Client: The target is a helix-turn-helix domain protein: MGGNAYTDGLNYDLIKKAVHGEKDALEEILRVYEPFHNALVTREVIGPDGKIHKEIDEDKKIQVQMHLLEVIQTKWRELI

The starting antibody Fv is: VH: EVQLLESGGDLIQPGGSLRLSCAASGVTLSLYLMSWVRQAPGKGLEWVSIIYFRGRTRYADSVKGRFTISRDNSKNTLYLQMHSLRAEDTAVYYCARLTLLFYFDVWGKGTTVTVSS VL: DIVMTQSPSFLSASVGDRVTITCRASQGIGYDLAWYQQKPGKAPKLLIQAIAVLHSGVPSRFSGSGSGTEFTLTISSLQPEDFATYYCQQGEGLPYTFGQGTKVEIK

A model of the two together, with the target as the first chain:
């Protein structure tokens, strides 16, 4: 999965289906990008033990996932 | 390991032509977005051109009409054909891979083009 | 074209210092912001993508933050190998554009 797991997990046909709005393709792409989105939206919080813990900001995760869907419908459309 | 190796940079007079090559190993170029990015001496980075999966191309305004990006899939090689070269085209030219989120994650070592009388 | 402006253009710092570099976009670019490191005579290297996501192999002392039009790269404890020029880049739209660079010298 190294430095560019996102490109390695996708092929042209999947991208084309996603650009055309096919639900299964969109879900697969969201799954491929989920580790990237989790890394982007991890925040530090103070836990019940008084120590700093890392957790995913779920509201922000929805926002970045919606942003990816927008990117697919706009910028990825230019690629096919 | 992905490697990009540029070649073809040279000293050339204004108005001349030159073709740059970028040989790739550890990656199939046709599966990725590929670009040329240049850097004039002592200056910052300037995107030059991109080739998409199916071969559609886009160019910076500064090179449009003079430069052509292309790809030979059988040789796994990217090209930049340059015509009507100008002094402001003097730069190190990098071959670079663009991710689907539009970041340059792999870069070649660069090849130097000098346009001088 | 989206203009990317870095500040400062040049800085000197000691090993162990916290260093912050700012990048401003002329219009909103969403999450489409990357940072690169370039050492003399070498190609740029991707450090951070999508504002804050470290590229593989990048030390944890590097971090990114920001939103909208203003973004920062932070090196929490500057090391001798961090002497380089740093560039921000927007991936929102063509032409993809870079900041003018910030040269970091270590005293």
């Amino acid at each position: 999965m190294g430095g560019n797991a996102y490109t390695d997990g996708l092929n042209y046909d999947l991208i084309k289906k996603a650009v055309h709005g096919e639900k299964d393709a969109l879900e697969e792409i969201l799954r491929v990008y989920e580790p990237f989105h989790n890394a982007l939206v991890t925040r530090e919080v103070i836990g019940p033990d008084g120590k700093i813990h890392k957790e995913i900001d779920e509201d922000k995760k929805i926002q970045v996932q919606m942003h990816l869907l927008e990117v697919i419908q706009t910028k990825w459309r230019e690629l096919i | 390991e992905v490697q990009l190796l540029e070649s073809g940079g040279d000293l050339i007079q204004p108005g001349g032509s030159l073709r740059l090559s970028c040989a790739a190993s550890g990656v199939t170029l046709s599966l990725y977005l590929m670009s040329w990015v240049r850097q004039a001496p002592g200056k910052g980075l300037e995107w030059v051109s991109i080739i998409y999966f199916r071969g559609r191309t886009r160019y910076a305004d500064s090179v449009k009409g003079r430069f052509t990006i292309s790809r030979d899939n059988s040789k796994n090689t990217l090209y930049l054909q340059m015509h009507s070269l100008r002094a402001e085209d003097t730069a190190v030219y990098y071959c670079a891979r663009l991710t689907l989120l539009f970041y340059f994650d792999v870069w070649g070592k660069g090849t130097t083009v000098t346009v001088s009388s | 074209d989206i203009v990317m402006t870095q500040s400062p253009s040049f800085l000197s710092a000691s090993v162990g210092d916290r260093v912050t570099i700012t990048c401003r976009a002329s219009q909103g670019i969403g999450y489409d912001l990357a940072w690169y490191q370039q050492k003399p005579g070498k190609a740029p290297k991707l450090l951070i993508q999508a504002i804050a996501v470290l590229h593989s192999g990048v030390p944890s002392r590097f971090s990114g933050s920001g939103s909208g039009t203003e973004f920062t790269l932070t090196i929490s404890s500057l090391q001798p190998e961090d002497f380089a020029t740093y560039y921000c880049q927007q991936g929102e739209g063509l032409p993809y554009t870079f900041g003018q660079g910030t040269k970091v010298e270590i005293k």

What site does it cover?

Consultant: A mostly helical surface, including Tyr12, Ile15, Tyr33, Phe36, Leu40, His67 and the stretch from Lys75 to Leu79. Antibody residues carry HC or LC, for heavy or light chain, and unmarked residues are the target's. Numbering runs sequentially along each chain. All structures and binding changes here come from computer prediction, not measurement.

Client: What does HC F102R do? HC Phe102, in CDR-H3, rests against Lys75, Trp76 and Leu79.

Consultant: Predicted binding is far weaker, and no reliable complex emerges. Arginine probably fits poorly because it brings positive charge to a greasy patch beside a lysine.

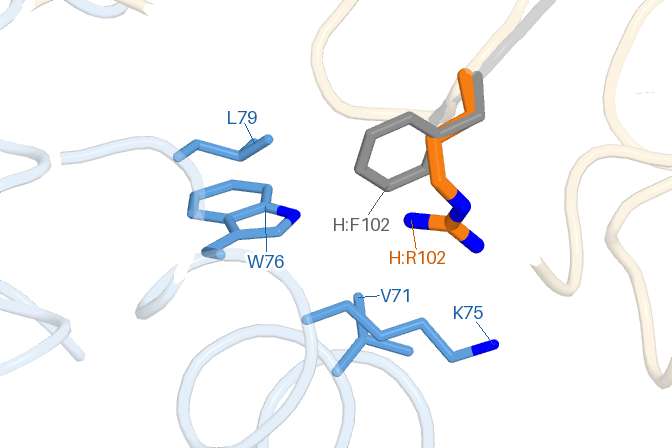
HC F102R near Lys75, Trp76 and Leu79, with the old side chain gray, the new one orange and target residues blue. Here and below, any dashes link polar atoms that lie close in one sampled model; only those that persist from model to model count as bonds in the text.

Client: Take HC Y32A, R58S, L100V and D105G together. HC Leu100 touches Leu10, Ile15 and Trp76, and its backbone hydrogen-bonds to Trp76. The others only graze Asn4 or Glu78.

Consultant: Computed binding goes down sharply. HC Val100 keeps the hydrogen bond but trades Leu10 and Ile15 for Leu79, and the other three lose their light contacts. Shorter reach may matter, though four edits share the blame.

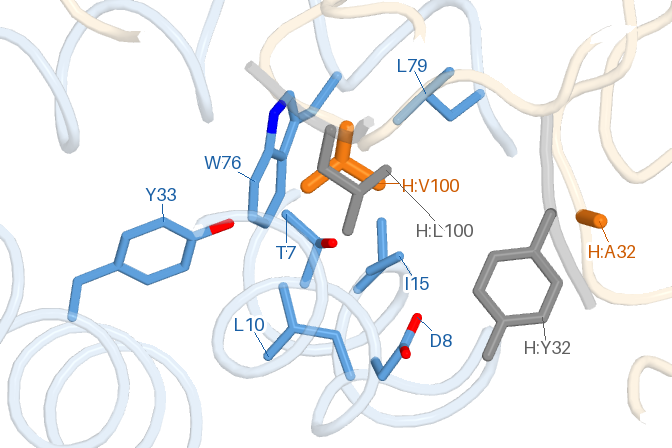
HC L100V and Y32A, with Leu10, Ile15, Trp76 and Leu79.

Client: And HC L33Y with F102P? Both original residues lie against Leu79.

Consultant: This mutant is expected to be a much weaker binder, with no dependable placement on the target. Tyrosine could crowd Leu79, while proline removes an aromatic ring and constrains CDR-H3.

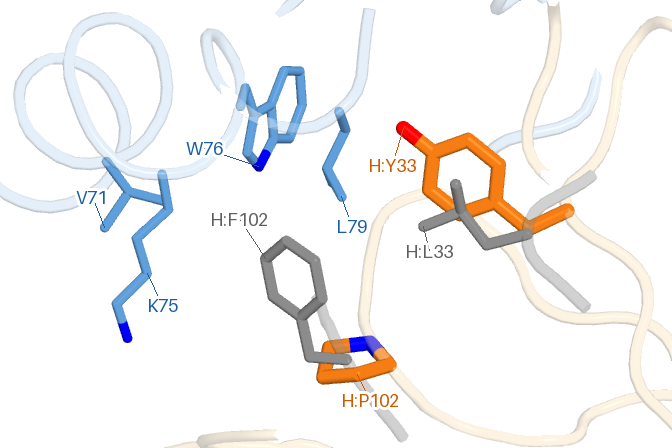
HC F102P and L33Y, with Lys75, Trp76 and Leu79.

Client: What about HC L31N with LC G30D? Neither CDR1 position has a steady target contact.

Consultant: The modelled interaction gets stronger, making this the best design so far, and both edits carry forward. LC Asp30 now meets His67, while HC Asn31 still has no steady partner. The added contact is a plausible cause, but neither edit is isolated.

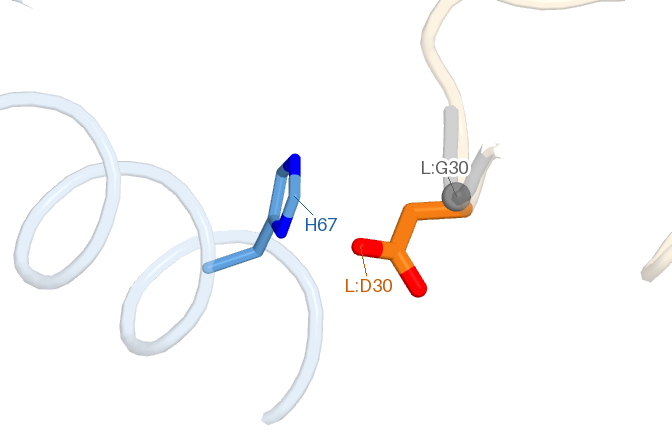
LC G30D beside His67.

Client: On that background, suppose HC F102I replaces the ring touching Lys75, Trp76 and Leu79.

Consultant: It is predicted to bind worse. HC Ile102 makes no lasting contact, and the backbone hydrogen bond from LC Gly91 to Lys75 goes, although CDR-H2 picks up Ile80. Being hydrophobic seems insufficient here without the ring's size and shape.

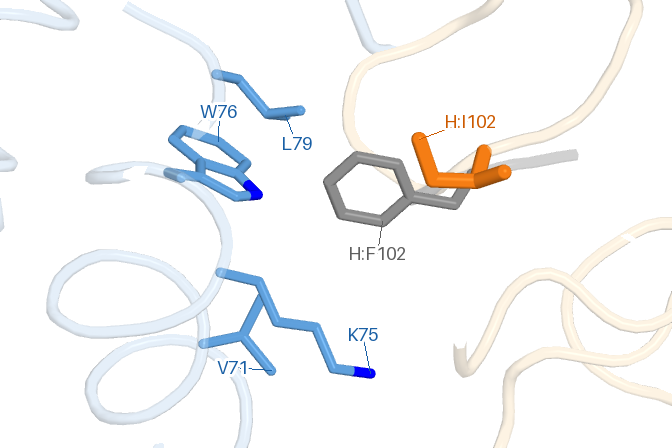
HC F102I, with Lys75, Trp76 and Leu79.

Client: How about HC F53L and L101I with LC Y31D and A52G? HC Phe53 covers Tyr12, Ile15 and Leu79, and HC Leu101 meets Tyr33 and Phe36. LC Tyr31 touches Leu40, Val64 and His67, while LC Ala52 brushes Leu40.

Consultant: Computed binding drops steeply against the best design so far, and the model cannot settle on an arrangement. Losing two aromatic rings from largely hydrophobic patches is a likely contributor.

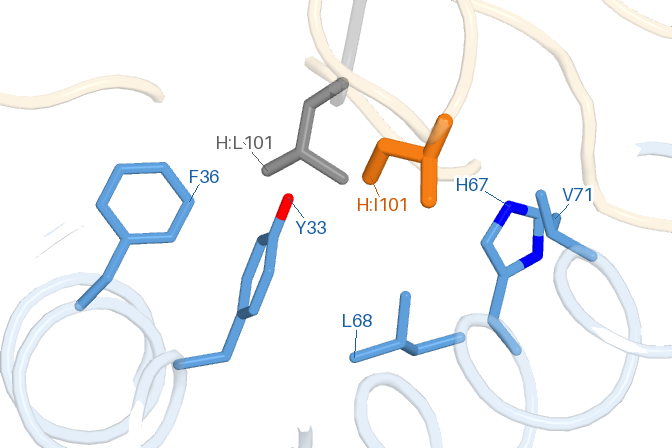
HC L101I, with Tyr33 and Phe36.

Client: And HC F53Y alone, at that CDR-H2 contact with Tyr12, Ile15 and Leu79?

Consultant: Predicted binding is stronger, so the edit stays. HC Tyr53 retains all three contacts and adds a backbone-to-backbone hydrogen bond with Leu79. The new hydroxyl does not form that bond, so it may help indirectly by adjusting how the loop sits.

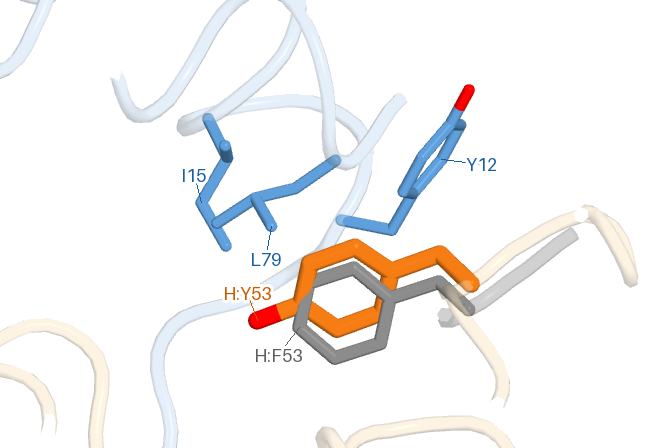
HC F53Y, with Tyr12, Ile15 and Leu79.

Client: What if HC Y53F reverses that, alongside HC R56N, L100K and L101I? HC Arg56 hydrogen-bonds to the Glu78 backbone, HC Leu100 sits on Leu10, Ile15 and Trp76, and HC Leu101 on Tyr33 and Phe36.

Consultant: The modelled interaction gets much weaker, and the antibody shifts. HC Lys100 moves to Tyr33 and Phe36, HC Ile101 moves to Trp76 and Leu79, and hydrogen bonds to Glu78 and Leu79 disappear. Lysine's charge may be unwelcome in leucine's nonpolar spot, though the edits cannot be separated.

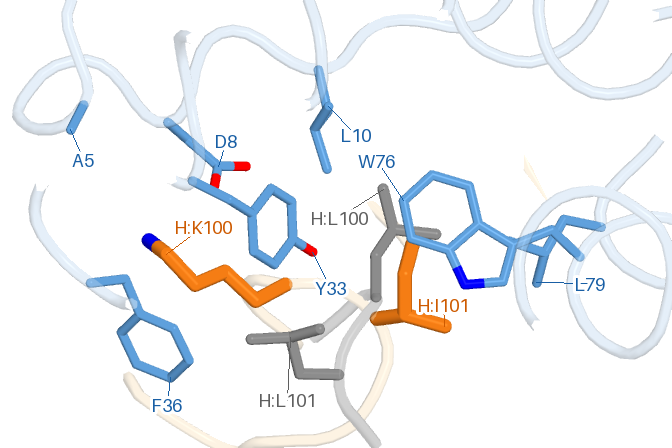
HC L100K and L101I, with Tyr33, Phe36, Trp76 and Leu79.

Client: What happens with HC L33P, where the CDR-H1 leucine leans on Leu79?

Consultant: Computed binding goes down relative to the best design so far. HC Pro33 hardly reaches Leu79, presumably because its compact ring extends less far.

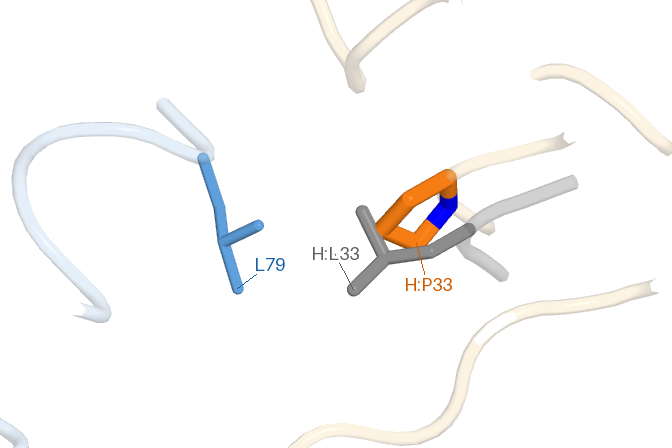
HC L33P beside Leu79.

Client: Now combine HC L33P with HC L101N and LC D30Q and A52K. HC Leu33 touches Leu79, HC Leu101 touches Tyr33 and Phe36, and LC Asp30 touches His67. LC Ala52 has no steady partner.

Consultant: This mutant is predicted to bind better, and all four edits carry forward. HC Asn101 and LC Gln30 keep their contacts and add hydrogen bonds to Tyr33 and His67, respectively. LC Lys52 lies along Leu40 and bonds to the backbone of Leu40 and Thr42. HC Pro33 now rests on Leu79, and HC Arg56 gains a salt bridge with Glu78. Since proline alone is unfavorable, the new polar contacts probably supply the gain, but none can be credited individually.

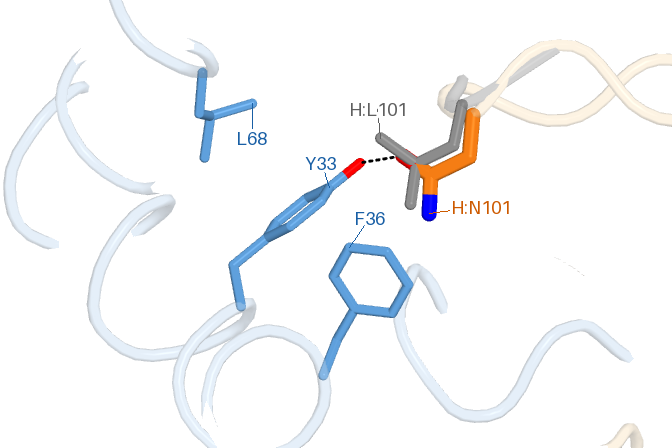
HC L101N, with Tyr33 and Phe36.

Client: From there, what does HC L100I do? The leucine still contacts Leu10, Ile15 and Trp76, with its backbone bonded to Trp76.

Consultant: Predicted binding is weaker. HC Ile100 keeps Ile15 and Trp76 but loses Leu10 and the hydrogen bond, and LC Gln30 loses its bond to His67. Branching nearer the backbone seems to suit this spot less well.

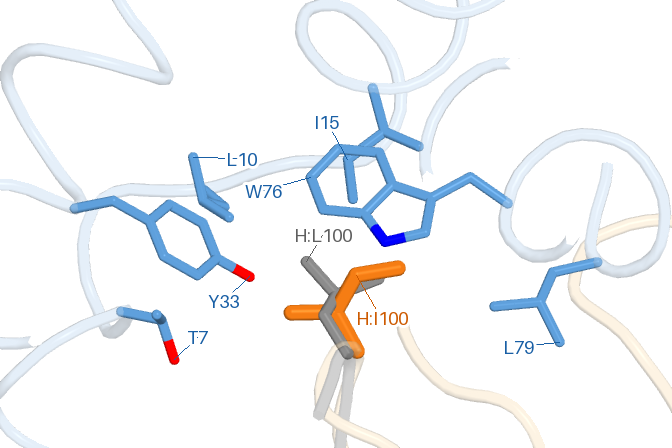
HC L100I, with Leu10, Ile15 and Trp76.

Client: And LC G91N? That CDR-L3 glycine hydrogen-bonds to Lys75 through its backbone.

Consultant: It is expected to be a far weaker binder. The Lys75 bond survives and new ones form to Gln63 and His67, but CDR-H2 loses hydrogen bonds to Glu78 and Leu79. Making room for a side chain may disturb the fit across both chains.

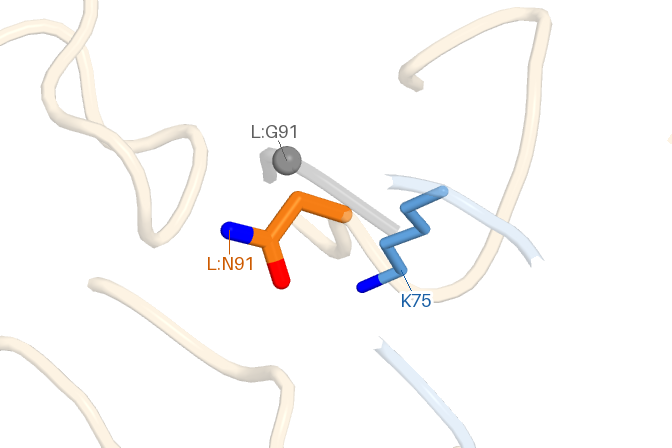
LC G91N beside Lys75.

Client: Consider HC L100F and F102W with LC A50P and K52R. The two HC residues flank Trp76, LC Ala50 touches Phe36, and LC Lys52 bonds to Leu40 and Thr42.

Consultant: The modelled interaction gets far weaker, leaving no trustworthy structure. Two larger rings may overfill the space around Trp76, though the LC edits could also contribute.

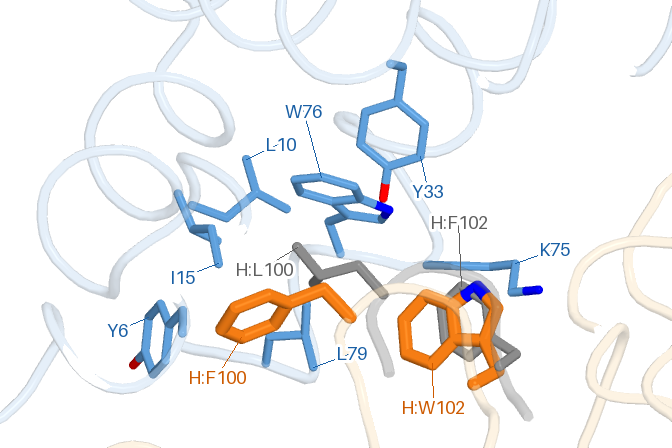
HC L100F and F102W, with Ile15, Lys75, Trp76 and Leu79.

Client: What about HC L100Q, N101P and D105A with LC K52L? HC Leu100 bonds to Trp76, HC Asn101 to Tyr33, and LC Lys52 to Leu40 and Thr42. HC Asp105 skims Gly3 and Asn4.

Consultant: Computed binding goes down a long way. HC Gln100 makes only glancing contacts, HC Pro101 moves to Trp76 and Leu79, and HC Ala105 loses touch. LC Leu52 meets Ala39 and Leu40 but lacks lysine's hydrogen-bonding amine. Polar and nonpolar groups both appear misplaced.

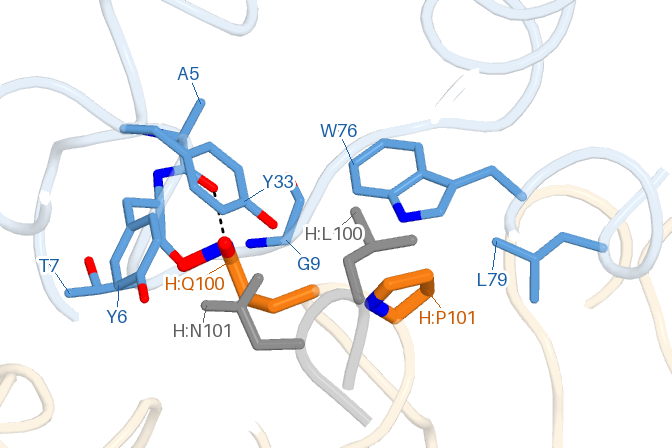
HC L100Q and N101P, with Tyr33, Trp76 and Leu79.

Client: And HC R54F with LC A50L, V53R and S56W? HC Arg54 lies on Tyr12 and LC Ala50 on Phe36. LC Val53 touches Tyr6, Phe36, Ala39 and Leu40, while LC Ser56 grazes Met1.

Consultant: It is predicted to bind much worse, and its position on the target is uncertain. All three LC residues grow, so crowding near Phe36 is plausible, as is a cost for putting charge on that hydrophobic face.

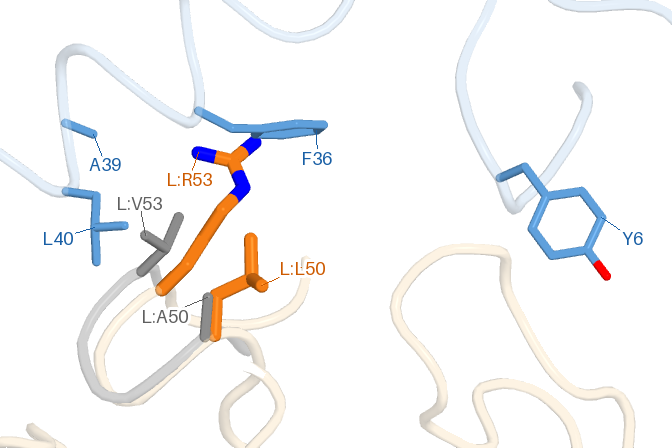
LC V53R and A50L, with Tyr6, Phe36, Ala39 and Leu40.

Client: Take HC Y52R, F102L and D105N with LC Q49Y. HC Tyr52 bonds to Glu78 and touches Leu79, HC Phe102 covers Lys75, Trp76 and Leu79, and HC Asp105 brushes Gly3 and Asn4. LC Gln49, in the framework, meets Phe36.

Consultant: Predicted binding is much weaker, with no credible complex to inspect. Removing two rings around Leu79 may be responsible, but no edit is isolated.

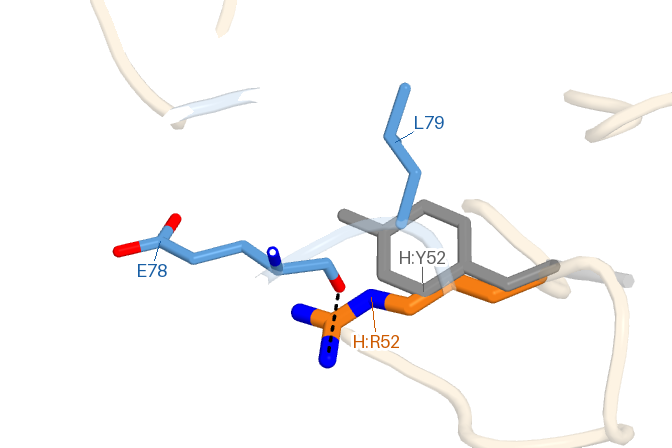
HC Y52R, with Glu78 and Leu79.

Client: What does HC L100V do by itself to leucine's contacts with Leu10, Ile15 and Trp76?

Consultant: The modelled interaction gets markedly weaker. HC Val100 keeps the backbone bond to Trp76 but again swaps Leu10 and Ile15 for Leu79, and HC Pro33 loses Leu79. The hydrogen bond apparently cannot make up for the shorter reach.

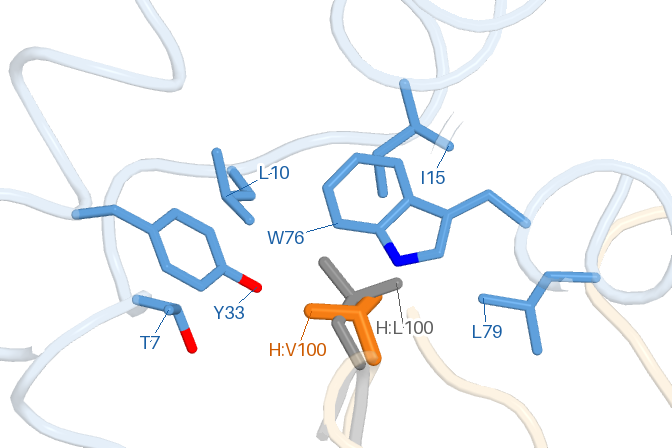
HC L100V, with Leu10, Ile15, Trp76 and Leu79.

Client: How about HC P33S, R56M and L100I with LC D32E? HC Pro33 touches Leu79, and HC Leu100 touches Leu10, Ile15 and Trp76. HC Arg56 forms a salt bridge with Glu78, and LC Asp32 with Lys75.

Consultant: Computed binding falls substantially. LC Glu32 keeps its bridge and adds a bond to His67, but HC Ser33 scarcely meets Leu79, and HC Ile100 misses Leu10 despite staying bonded to Trp76. Neutral HC Met56 cannot pair with Glu78's charge, and HC Arg58 loses its bridge there too. These losses probably outweigh the gains.

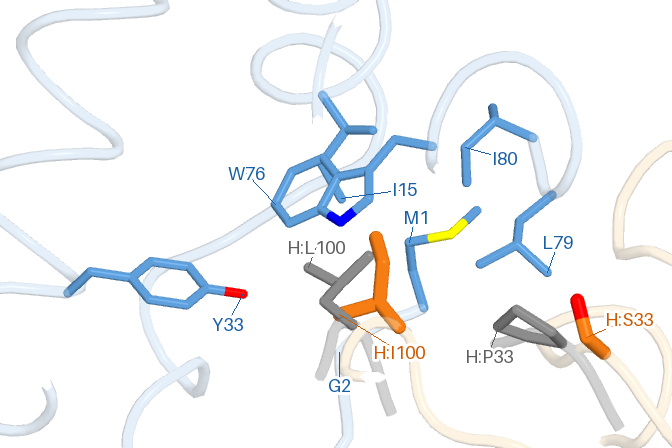
HC L100I and P33S, with Ile15, Trp76 and Leu79.

Client: Which design comes out best overall?

Consultant: The one carrying HC L31N, L33P, F53Y and L101N with LC G30Q and A52K. It is expected to be a far stronger binder than the start, and its interface is modelled with confidence.

Its sequence is: VH: EVQLLESGGDLIQPGGSLRLSCAASGVTLSNYPMSWVRQAPGKGLEWVSIIYYRGRTRYADSVKGRFTISRDNSKNTLYLQMHSLRAEDTAVYYCARLTLNFYFDVWGKGTTVTVSS VL: DIVMTQSPSFLSASVGDRVTITCRASQGIQYDLAWYQQKPGKAPKLLIQAIKVLHSGVPSRFSGSGSGTEFTLTISSLQPEDFATYYCQQGEGLPYTFGQGTKVEIK

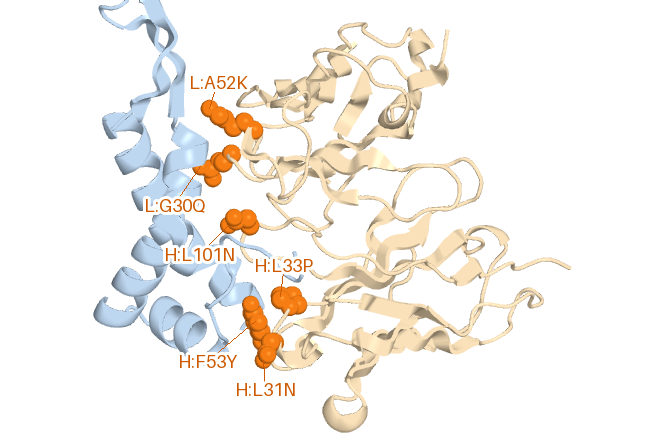
The whole final complex, with the target pale blue, the binder pale orange and side chains that differ from the start as orange spheres.

Client: So what does this target want from a binder?

Consultant: The predictions favor a closely fitted hydrophobic core: leucine at HC 100 reaching Leu10, Ile15 and Trp76, phenylalanine at HC 102 against Lys75, Trp76 and Leu79, and tyrosine at HC 53 over Tyr12, Ile15 and Leu79. Glycine is preferred at LC 91.

Around that core, they favor polar partners, though the evidence comes from combined edits and modelled contacts. HC Tyr52, Arg56 and Arg58 hold Glu78, while LC Asp32 and Glu92 pair with Lys75. HC Asn101, LC Gln30 and LC Lys52 bond to Tyr33, His67 and the backbone at Leu40 and Thr42. LC Tyr31, Ala50 and Val53 cover the face around Phe36 and Leu40.

They argue against valine or isoleucine at HC 100, arginine or isoleucine at HC 102, asparagine at LC 91, and proline at HC 33 without its accompanying edits. More tentatively, avoid adding bulk or charge near Phe36 and Trp76, or giving up the bonds to Glu78.